Target, a helix-turn-helix transcriptional regulator from Providencia: MHIAKKKNIYALLGNHLRKARVSKGLSGNELGSIIHLSQQQVSRYELGINKLSLDKLIEIVIFLDIDINEITKIIAKQVEYEKMS

Starting binder, a nanobody (VHH): QVQLVESGGGLVQAGGSLRLSCAASGSSLSSKDVGWYRQAPGKQRELVAAITKNGYPLYADSVKGRFTLSRDNAKNTVYLQMNSLKPEDTAVYYCNVLERPKYWGQGTQVTVSS

Here is the predicted structure of the unmutated complex.
């Protein structure tokens, strides 16, 4: 039996959000000011330390103009991984 | 790279209004997200409002309800309507596209007297 380490889904989502933020030239503090989070909260969500609520995910996706299909792919990949374990 | 020029600043009394313009040349703003920043003396530049390329505006708590963003793609310009101005809104205001790298213009001075 192969036991594999895997990131939780919140770390995968957080990393994608971080990449989108960085691509727009925004600091964590700048993103936080617009979506009403502290810089520390933004960092914790991007690392997956804190679990991102659906409401907040939607707000960030709208602001960063994230392709929802990319979010769907992350979820689908995790579902496939769980089925194989 | 888009070149941006800010204008419309000035001196107003508290409670007054100003409309700032962010006019672009060299490239169209229609495909760009645009942010308005401000920097008061001795403070870090802060993002106070942003409008996505699809026209969806977002505001920091400090300005929400008082400031309104809009874009006019035909004029290649983004506007910041500032109402109910307060002395703490005094700053140099800058616009920029939300992409890397960032290049800053001269900005436009807004001074709100009490």
């Amino acid at each position: 039996m192969h036991i594999a380490k895997k990131k939780n889904i919140y770390a995968l989502l957080g990393n994608h959000l971080r990449k989108a933020r960085v691509s727009k030239g925004l600091s964590g503090n700048e993103l936080g000011s617009i979506i009403h989070l502290s810089q520390q909260q933004v960092s914790r969500y991007e690392l997956g330390i804190n679990k991102l609520s659906l409401d907040k995910l939607i707000e960030i996706v709208i602001f960063l103009d994230i392709d929802i299909n990319e979010i769907t792919k992350i979820i689908a990949k995790q579902v496939e991984y769980e089925k194989m374990s | 790279q888009v070149q941006l020029v800010e204008s419309g600043g000035g001196l107003v009394q508290a409670g007054g209004s100003l409309r700032l313009s962010c006019a672009a040349s060299g490239s169209s703003l229609s495909s760009k997200d645009v942010g308005w920043y401000r920097q008061a003396p001795g403070k870090q530049r802060e993002l106070v409002a942003a409008i996505t390329k699809n026209g969806y505006p977002l505001y920091a708590d400090s300005v929400k309800g008082r400031f309104t963003l809009s874009r006019d793609n035909a004029k290649n310009t983004v506007y910041l309507q500032m109402n109910s101005l307060k002395p703490e809104d005094t700053a140099v205001y800058y616009c920029n596209v939300l992409e890397r790298p960032k290049y800053w213009g001269q900005g436009t001075q807004v001074t709100v007297s009490s």

Every structure and every binding outcome described here is computed; nothing has been measured at the bench. Residues are numbered sequentially along each chain as shown.

The nanobody sits on a surface built from several short stretches of the target. Val22, Ser23 and Lys24 end one helix, and Gly25 and Leu26 follow in a loop. Glu30, Ser33 and Ile34 come from the next helix, with His36 just beyond it. Ile62 and Phe63 lie on a later helix, and Asp65 follows in a loop. The site is therefore a greasy patch, mainly Ile34, Ile62 and Phe63, with charges around it: Lys24 is positive, Glu30 and Asp65 negative.

In the starting model, the binder's Leu47, Ala50, Tyr56, Leu58 and Leu98 cover the greasy patch. Its Asp33 forms a salt bridge with the target's Lys24, and its Lys53 forms one with Asp65. CDR3 runs along the target's 22–25 stretch, where the backbones of Glu99 and Lys24 share a hydrogen bond and Arg100 and Lys102 reach target backbone with their side chains. Each design below is compared with the running best at that point.

The first design is P57A, in CDR2. In the event of P57A, affinity for the target will probably increase, so this becomes the running best. Neither the old proline nor the new alanine has a steady contact with the target. The one recorded shift is elsewhere: the binder's Asp33 no longer sits close to the target's Asp65, a pairing of like charges. Losing that repulsion may help, though the link to position 57 is unclear.

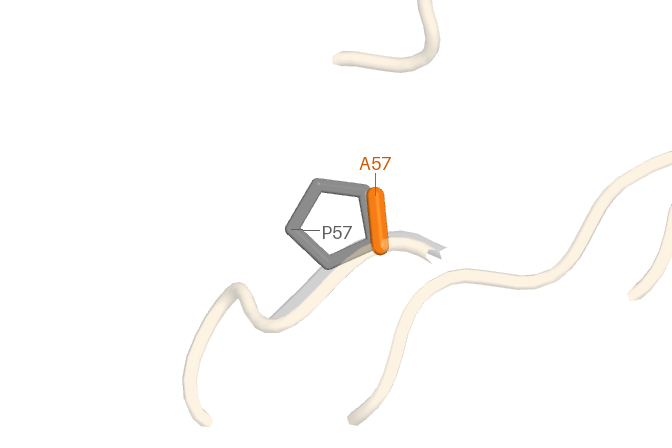
Close-up of P57A, with the old side chain in gray and the new one in orange; target residues are blue in these views, but none is close enough to be drawn here. These views use one predicted model apiece and draw its polar contacts as dashes; a bond that most other predictions lack is treated as absent in the text.

Next comes R100F, in CDR3. If this binder is edited by R100F, it is predicted to bind the target less strongly, and the running best stays. Arg100 lies against the target's Val22 and Gly25; Phe100 makes only faint contact with the 22–25 stretch. Two hydrogen bonds appear elsewhere, from the backbone of Tyr59 to His36 and from the side chain of Lys102 to the backbone of Gly25. They apparently don't make up for the looser fit at position 100.

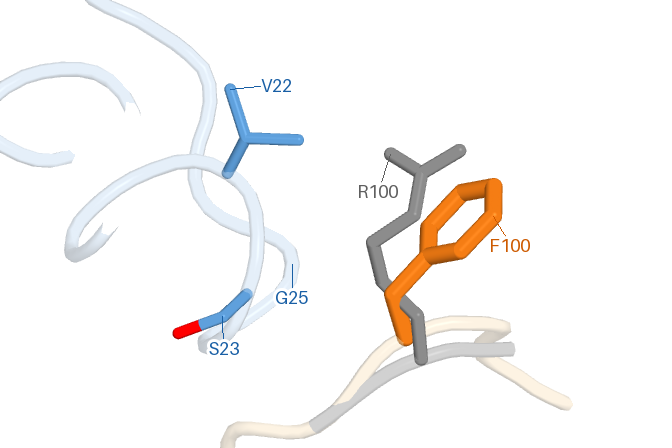
Close-up of R100F, with the target's Val22, Ser23 and Gly25.

The next design pairs two CDR2 replacements, K53I + Y59W. For K53I + Y59W, predicted binding to the target is far lower, and the design is dropped. Lys53 had a salt bridge with the target's Asp65, which an uncharged isoleucine cannot form. Tyr59 had only light contact with Ser33, Ile34 and His36. The model gives no trustworthy placement for the new side chains, and the two replacements came together, so the blame can't be divided.

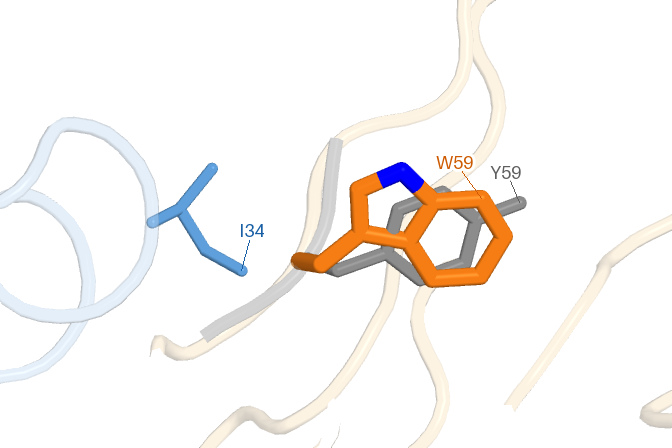
Close-up of Y59W, laid onto the earlier design's pose, with the target's Ile34.

E99Q, in CDR3, swaps a negative side chain for a neutral one of nearly the same size. On this prediction, E99Q would make binding much weaker, and the running best stays. Before the change, residue 99 held the target's Lys24 through a hydrogen bond between the two backbones. Afterward the model can't place the binder reliably. A backbone bond doesn't obviously depend on the side chain, so the contacts leave this result unexplained.

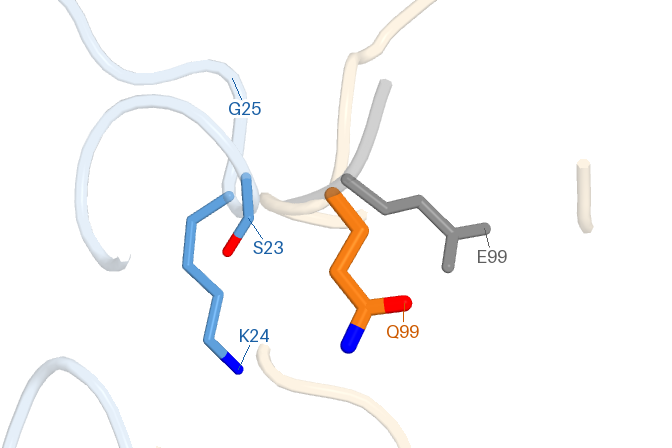
Close-up of E99Q, with the target's Ser23, Lys24 and Gly25.

R100H returns to the arginine in CDR3. The modelled complex between the target and the R100H variant binds less tightly than the running best, so it isn't kept. Arg100 had rested on Val22 and Gly25. His100 instead shares a backbone-to-backbone hydrogen bond with the target's Ser23, and its side chain has no listed contact. As with phenylalanine here, the lost side-chain packing is a plausible cost.

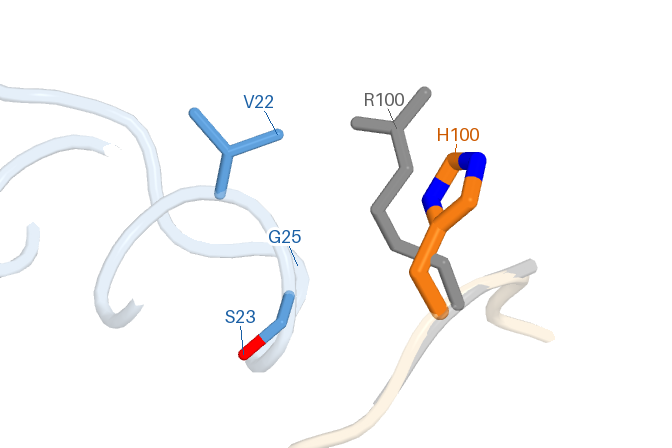
Close-up of R100H, with the target's Val22, Ser23 and Gly25.

A50R changes a small CDR2 residue that lies against the target's Phe63. Here's what A50R is predicted to do to this binder: it lowers affinity sharply, and the running best stands. No dependable pose comes back, so there are no new contacts to read. The likely problem is a long, charged side chain where a small, greasy one had faced an aromatic ring.

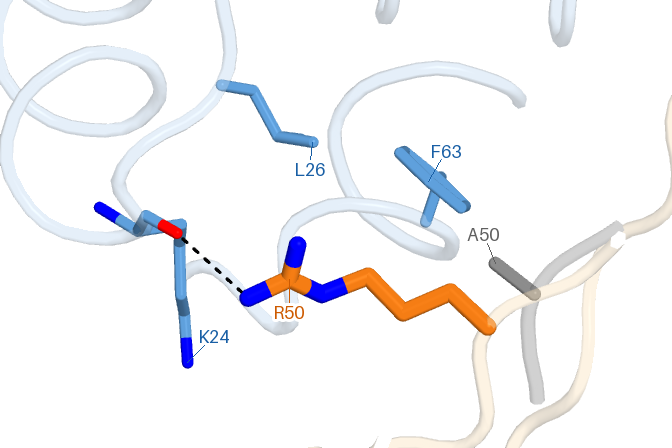
Close-up of A50R, with the target's Lys24, Leu26 and Phe63.

E99W puts a large aromatic residue at the CDR3 position that shares a backbone hydrogen bond with Lys24. In the event of E99W, affinity for the target will probably decrease, and by a lot; the design is set aside. Again the predicted placement is too uncertain to interpret. Tryptophan's bulk may be hard to fit, but the similarly sized glutamine also failed here, so size can't be the whole story.

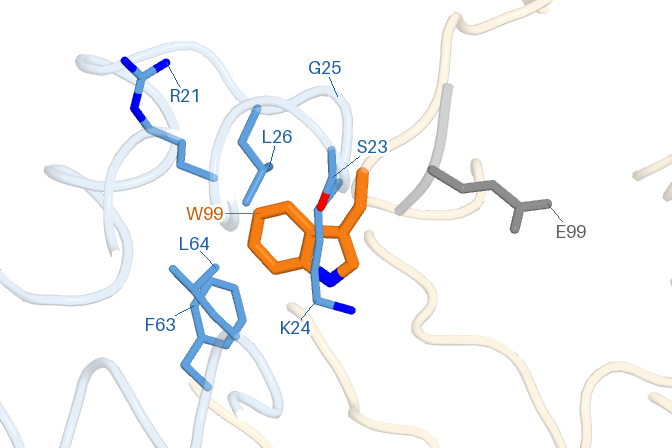
Close-up of E99W, laid onto the earlier design's pose, with the target's Arg21, Ser23, Lys24, Gly25, Leu26, Phe63 and Leu64.

The next design joins a CDR2 replacement to a CDR3 one, A50P + K102R. If this binder is edited by A50P + K102R, it is predicted to bind the target far less strongly, and the running best stays. Pro50 still covers Phe63 and adds Ile34, while Arg102 hydrogen-bonds to the backbone of Gly25. The losses are in the rest of CDR3: Leu98 leaves Lys24, the backbone bond between Glu99 and Lys24 is gone, and Arg100 leaves Val22. That loosened loop may explain the drop, but not which replacement caused it.

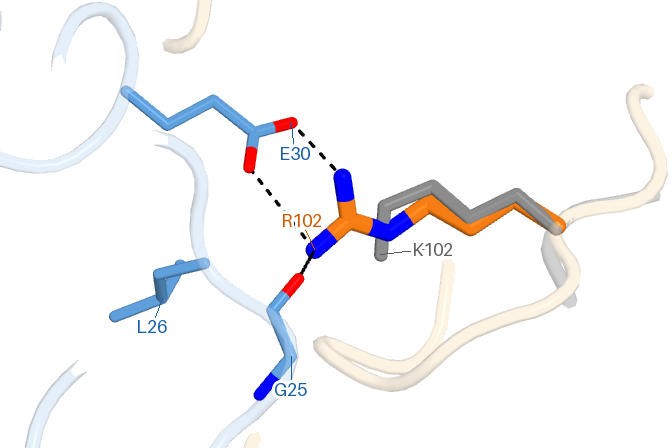
Close-up of K102R, with the old binder laid onto the new pose and the target's Gly25, Leu26 and Glu30.

T52N is a CDR2 replacement at a residue that touches Phe63. For T52N, predicted binding to the target is higher, and this is the new running best. Asn52 keeps its contact with Phe63, and its side chain now hydrogen-bonds to the target backbone at Ile62 and Phe63. Nearby, Tyr37 bonds to Glu30, Asn54 bonds to Asp65, and Tyr56 reaches Phe63. Some CDR3 contacts with Val22 and Lys24 disappear. The new polar contacts in and around CDR2 probably outweigh them.

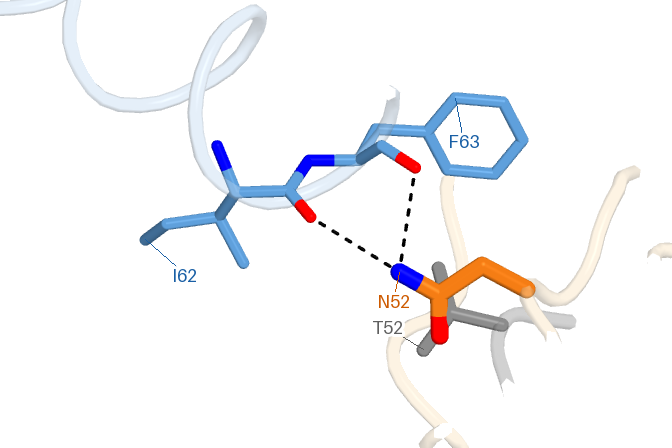
Close-up of T52N, with the target's Ile62 and Phe63.

S28D places a negative charge in CDR1. On this prediction, S28D would make binding no different, so the running best is unchanged. Neither serine nor aspartate has a steady contact with the target, which fits the flat result. The model does add a hydrogen bond from Lys102 to the backbone of Gly25, with no visible benefit.

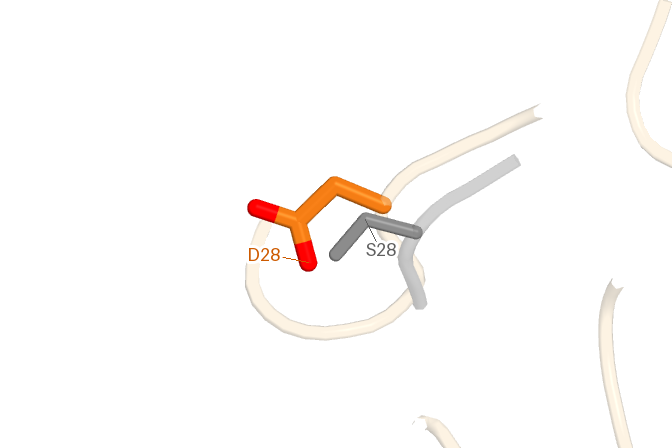
Close-up of S28D, where no target residue is close enough to be drawn.

K53Y tests the CDR2 lysine by itself. The modelled complex between the target and the K53Y variant binds far less tightly than the running best, and the design is dropped. Lys53 had its salt bridge with Asp65, despite lying near the like-charged Lys24. Tyr53 still touches Asp65 and hydrogen-bonds to it, but carries no positive charge. The bonds from Tyr37 to Glu30 and from Asn54 to Asp65 vanish as well. A neutral partner for Asp65 seems to be a poor substitute.

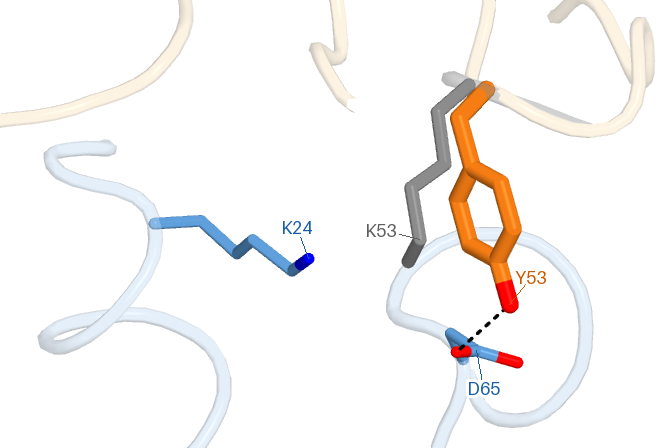
Close-up of K53Y, with the target's Lys24 and Asp65.

K53R keeps the positive charge at the same place. Here's what K53R is predicted to do to this binder: it keeps affinity about unchanged, and the running best stays. Arg53 remains near Lys24, yet the model no longer lists the salt bridge with Asp65. A positive charge in the neighborhood of Asp65 may be enough, even without that defined pairing.

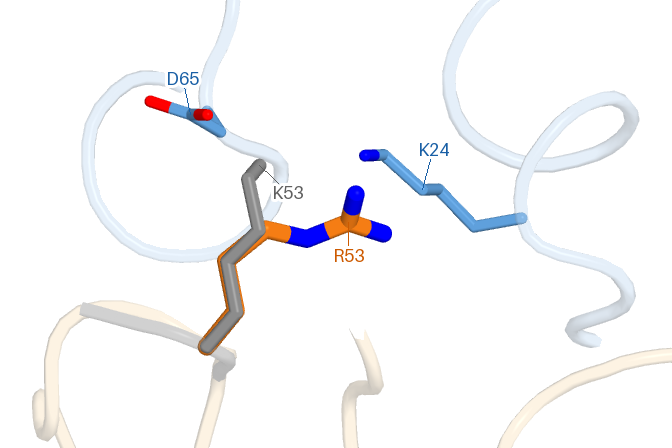
Close-up of K53R, with the target's Lys24 and Asp65.

R100L trades the CDR3 arginine for a greasy, uncharged residue. In the event of R100L, affinity for the target will probably stay put, and the design isn't carried forward. Arg100's side chain had hydrogen-bonded to the backbone of Gly25 and rested on that residue. Leu100 keeps the packing and loses the bond, while Lys102 gains a bond to the same backbone. That exchange could explain the balance.

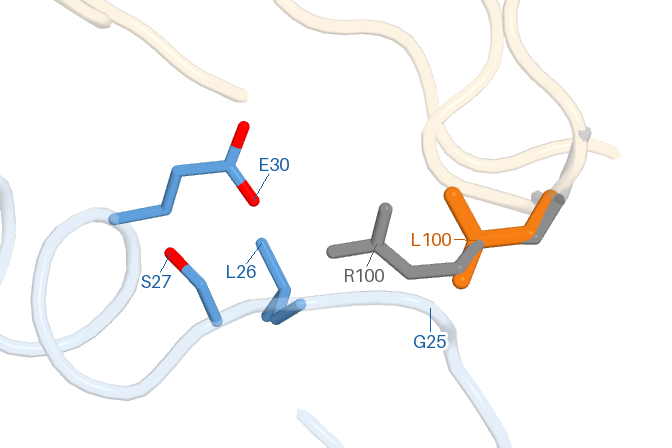
Close-up of R100L, with the target's Gly25, Leu26, Ser27 and Glu30.

K53E reverses the charge at the CDR2 lysine. If this binder is edited by K53E, it is predicted to bind the target far less strongly, so the running best stands. Where Lys53 had attracted Asp65, Glu53 sits close to it with the same negative charge. Leu98 regains contact with Lys24, but repulsion at Asp65 probably dominates.

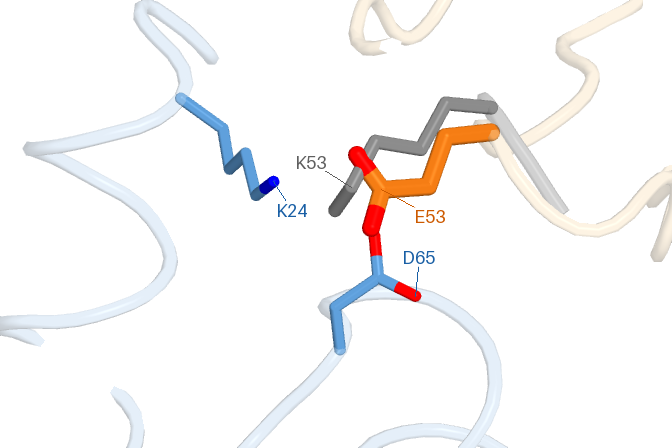
Close-up of K53E, with the target's Lys24 and Asp65.

The next design combines a CDR2 replacement with one in CDR3, G55D + E99Q. For G55D + E99Q, predicted binding to the target is higher, and this becomes the running best. Asp55 has no steady contact. Gln99 shares a backbone-to-backbone hydrogen bond with Lys24, where Glu99 in the previous model only grazed it. Leu98 returns to Lys24 and Lys102 bonds to the backbone of Gly25, while Tyr37 and Arg100 each lose a hydrogen bond. The firmer CDR3 contact may help. E99Q did badly alone in an earlier background, without T52N or G55D, so its effect seems to depend on context, and neither replacement can take the credit.

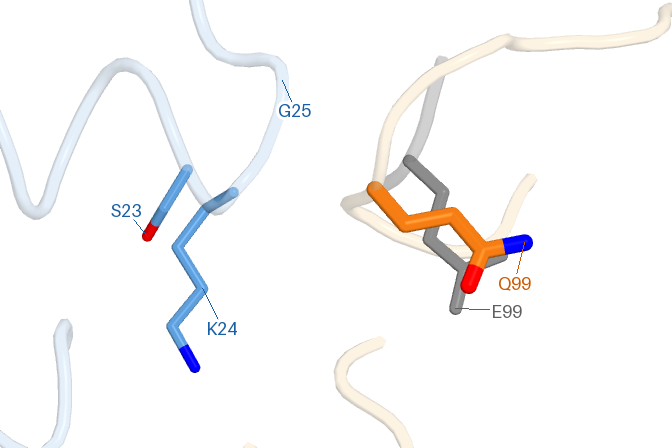
Close-up of E99Q, with the target's Ser23, Lys24 and Gly25.

N52T puts the original threonine back in CDR2. On this prediction, N52T would make binding much weaker, and asparagine stays. Asn52 had bonded to the backbone of Ile62 and Phe63 while resting on Phe63; with Thr52, the model has no reliable pose to compare. The shorter side chain probably can't replace those bonds, in keeping with the earlier change in the opposite direction.

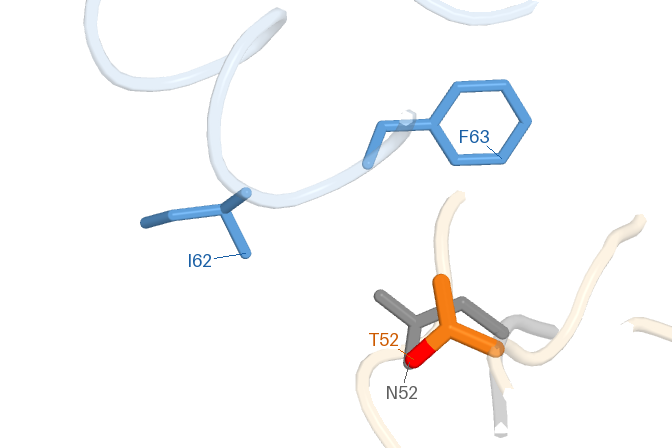
Close-up of N52T, with the target's Ile62 and Phe63.

P101G swaps a rigid CDR3 residue for a flexible one. The modelled complex between the target and the P101G variant binds about as tightly as the running best, which therefore stays. Residue 101 has no steady contact either way. Its neighbor Arg100 loses its packing on Gly25, at no evident cost.

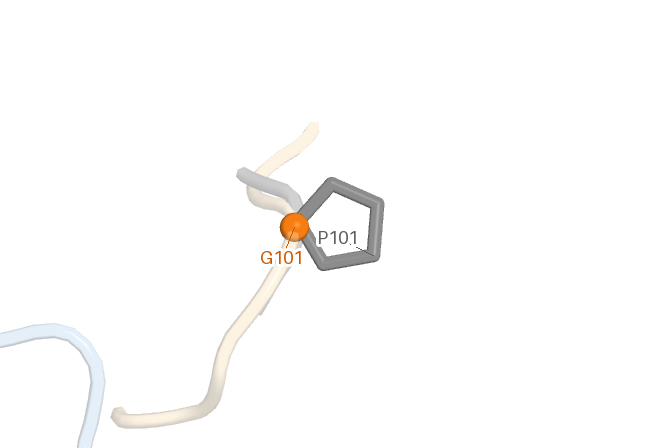
Close-up of P101G, where no target residue is close enough to be drawn.

K32Y replaces a CDR1 lysine with an aromatic residue. Here's what K32Y is predicted to do to this binder: it keeps affinity about unchanged, so it isn't adopted. Neither side chain holds the target. Around it, Asp33 packs against Lys24 and Arg100 bonds to the backbone of Gly25, while Leu98 leaves Lys24 and Lys102 loses its bond to Gly25. These small trades seem to cancel.

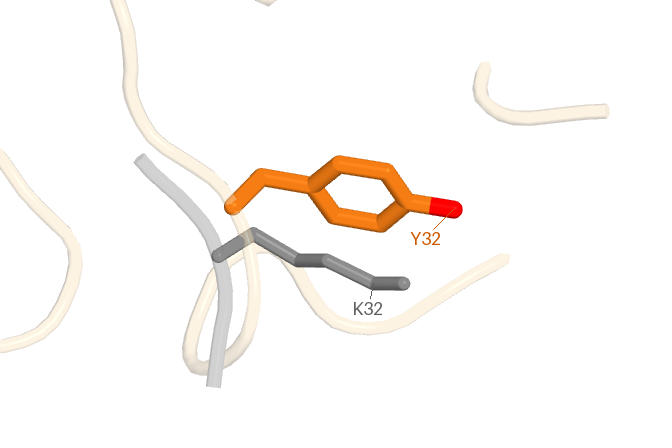
Close-up of K32Y, where no target residue is close enough to be drawn.

The overall best is therefore the design carrying P57A + T52N + G55D + E99Q, predicted to bind far more strongly than the starting nanobody.

Best design: QVQLVESGGGLVQAGGSLRLSCAASGSSLSSKDVGWYRQAPGKQRELVAAINKNDYALYADSVKGRFTLSRDNAKNTVYLQMNSLKPEDTAVYYCNVLQRPKYWGQGTQVTVSS

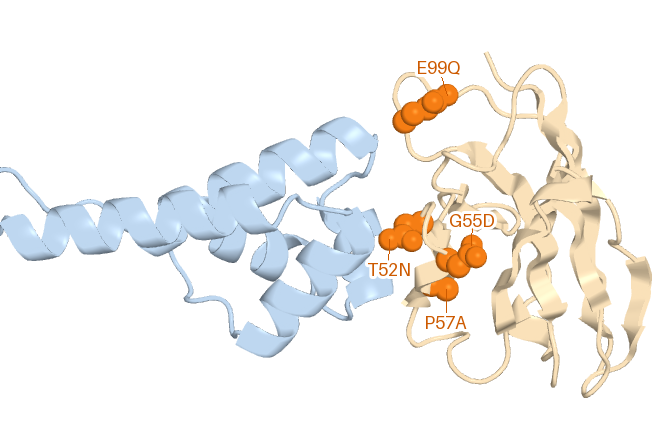
The whole complex, with the target in pale blue, the binder in pale orange and the side chains that differ from the start as orange spheres.

What do the predictions favor against this target? First, a positive charge at binder position 53, near the target's Asp65. Lysine and arginine are about equal there, while tyrosine and glutamate are each far worse; isoleucine also fell far behind, though alongside a second replacement. Second, asparagine at position 52, whose side chain can bond to the backbone of Ile62 and Phe63 while touching the Phe63 ring. Threonine loses out in both directions of the test.

Position 50 faces Phe63 and favors a small, greasy residue. Alanine serves, arginine is to be avoided, and proline remains uncertain because it was tried only with K102R. Around it, Leu47, Tyr56 and Leu58 cover Ile34, Ile62 and Phe63 in the best model, and Asp33 pairs with Lys24. These look worth keeping, though none was tested by replacement.

CDR3 calls for more caution. At position 99, the backbone bond to Lys24 recurs in the better models, but glutamine failed alone and succeeded only with G55D in a later background; tryptophan is best avoided. At position 100, arginine and leucine are about equal, while phenylalanine and histidine are weaker, which suggests that contact with Gly25 matters more than charge, though P101G loses that contact without a clear penalty. Positions 28, 32 and 101 lie off the interface and tolerate the changes tried. Position 57 also makes no contact, yet alanine is favored over proline there, a reminder that the contacts don't explain everything.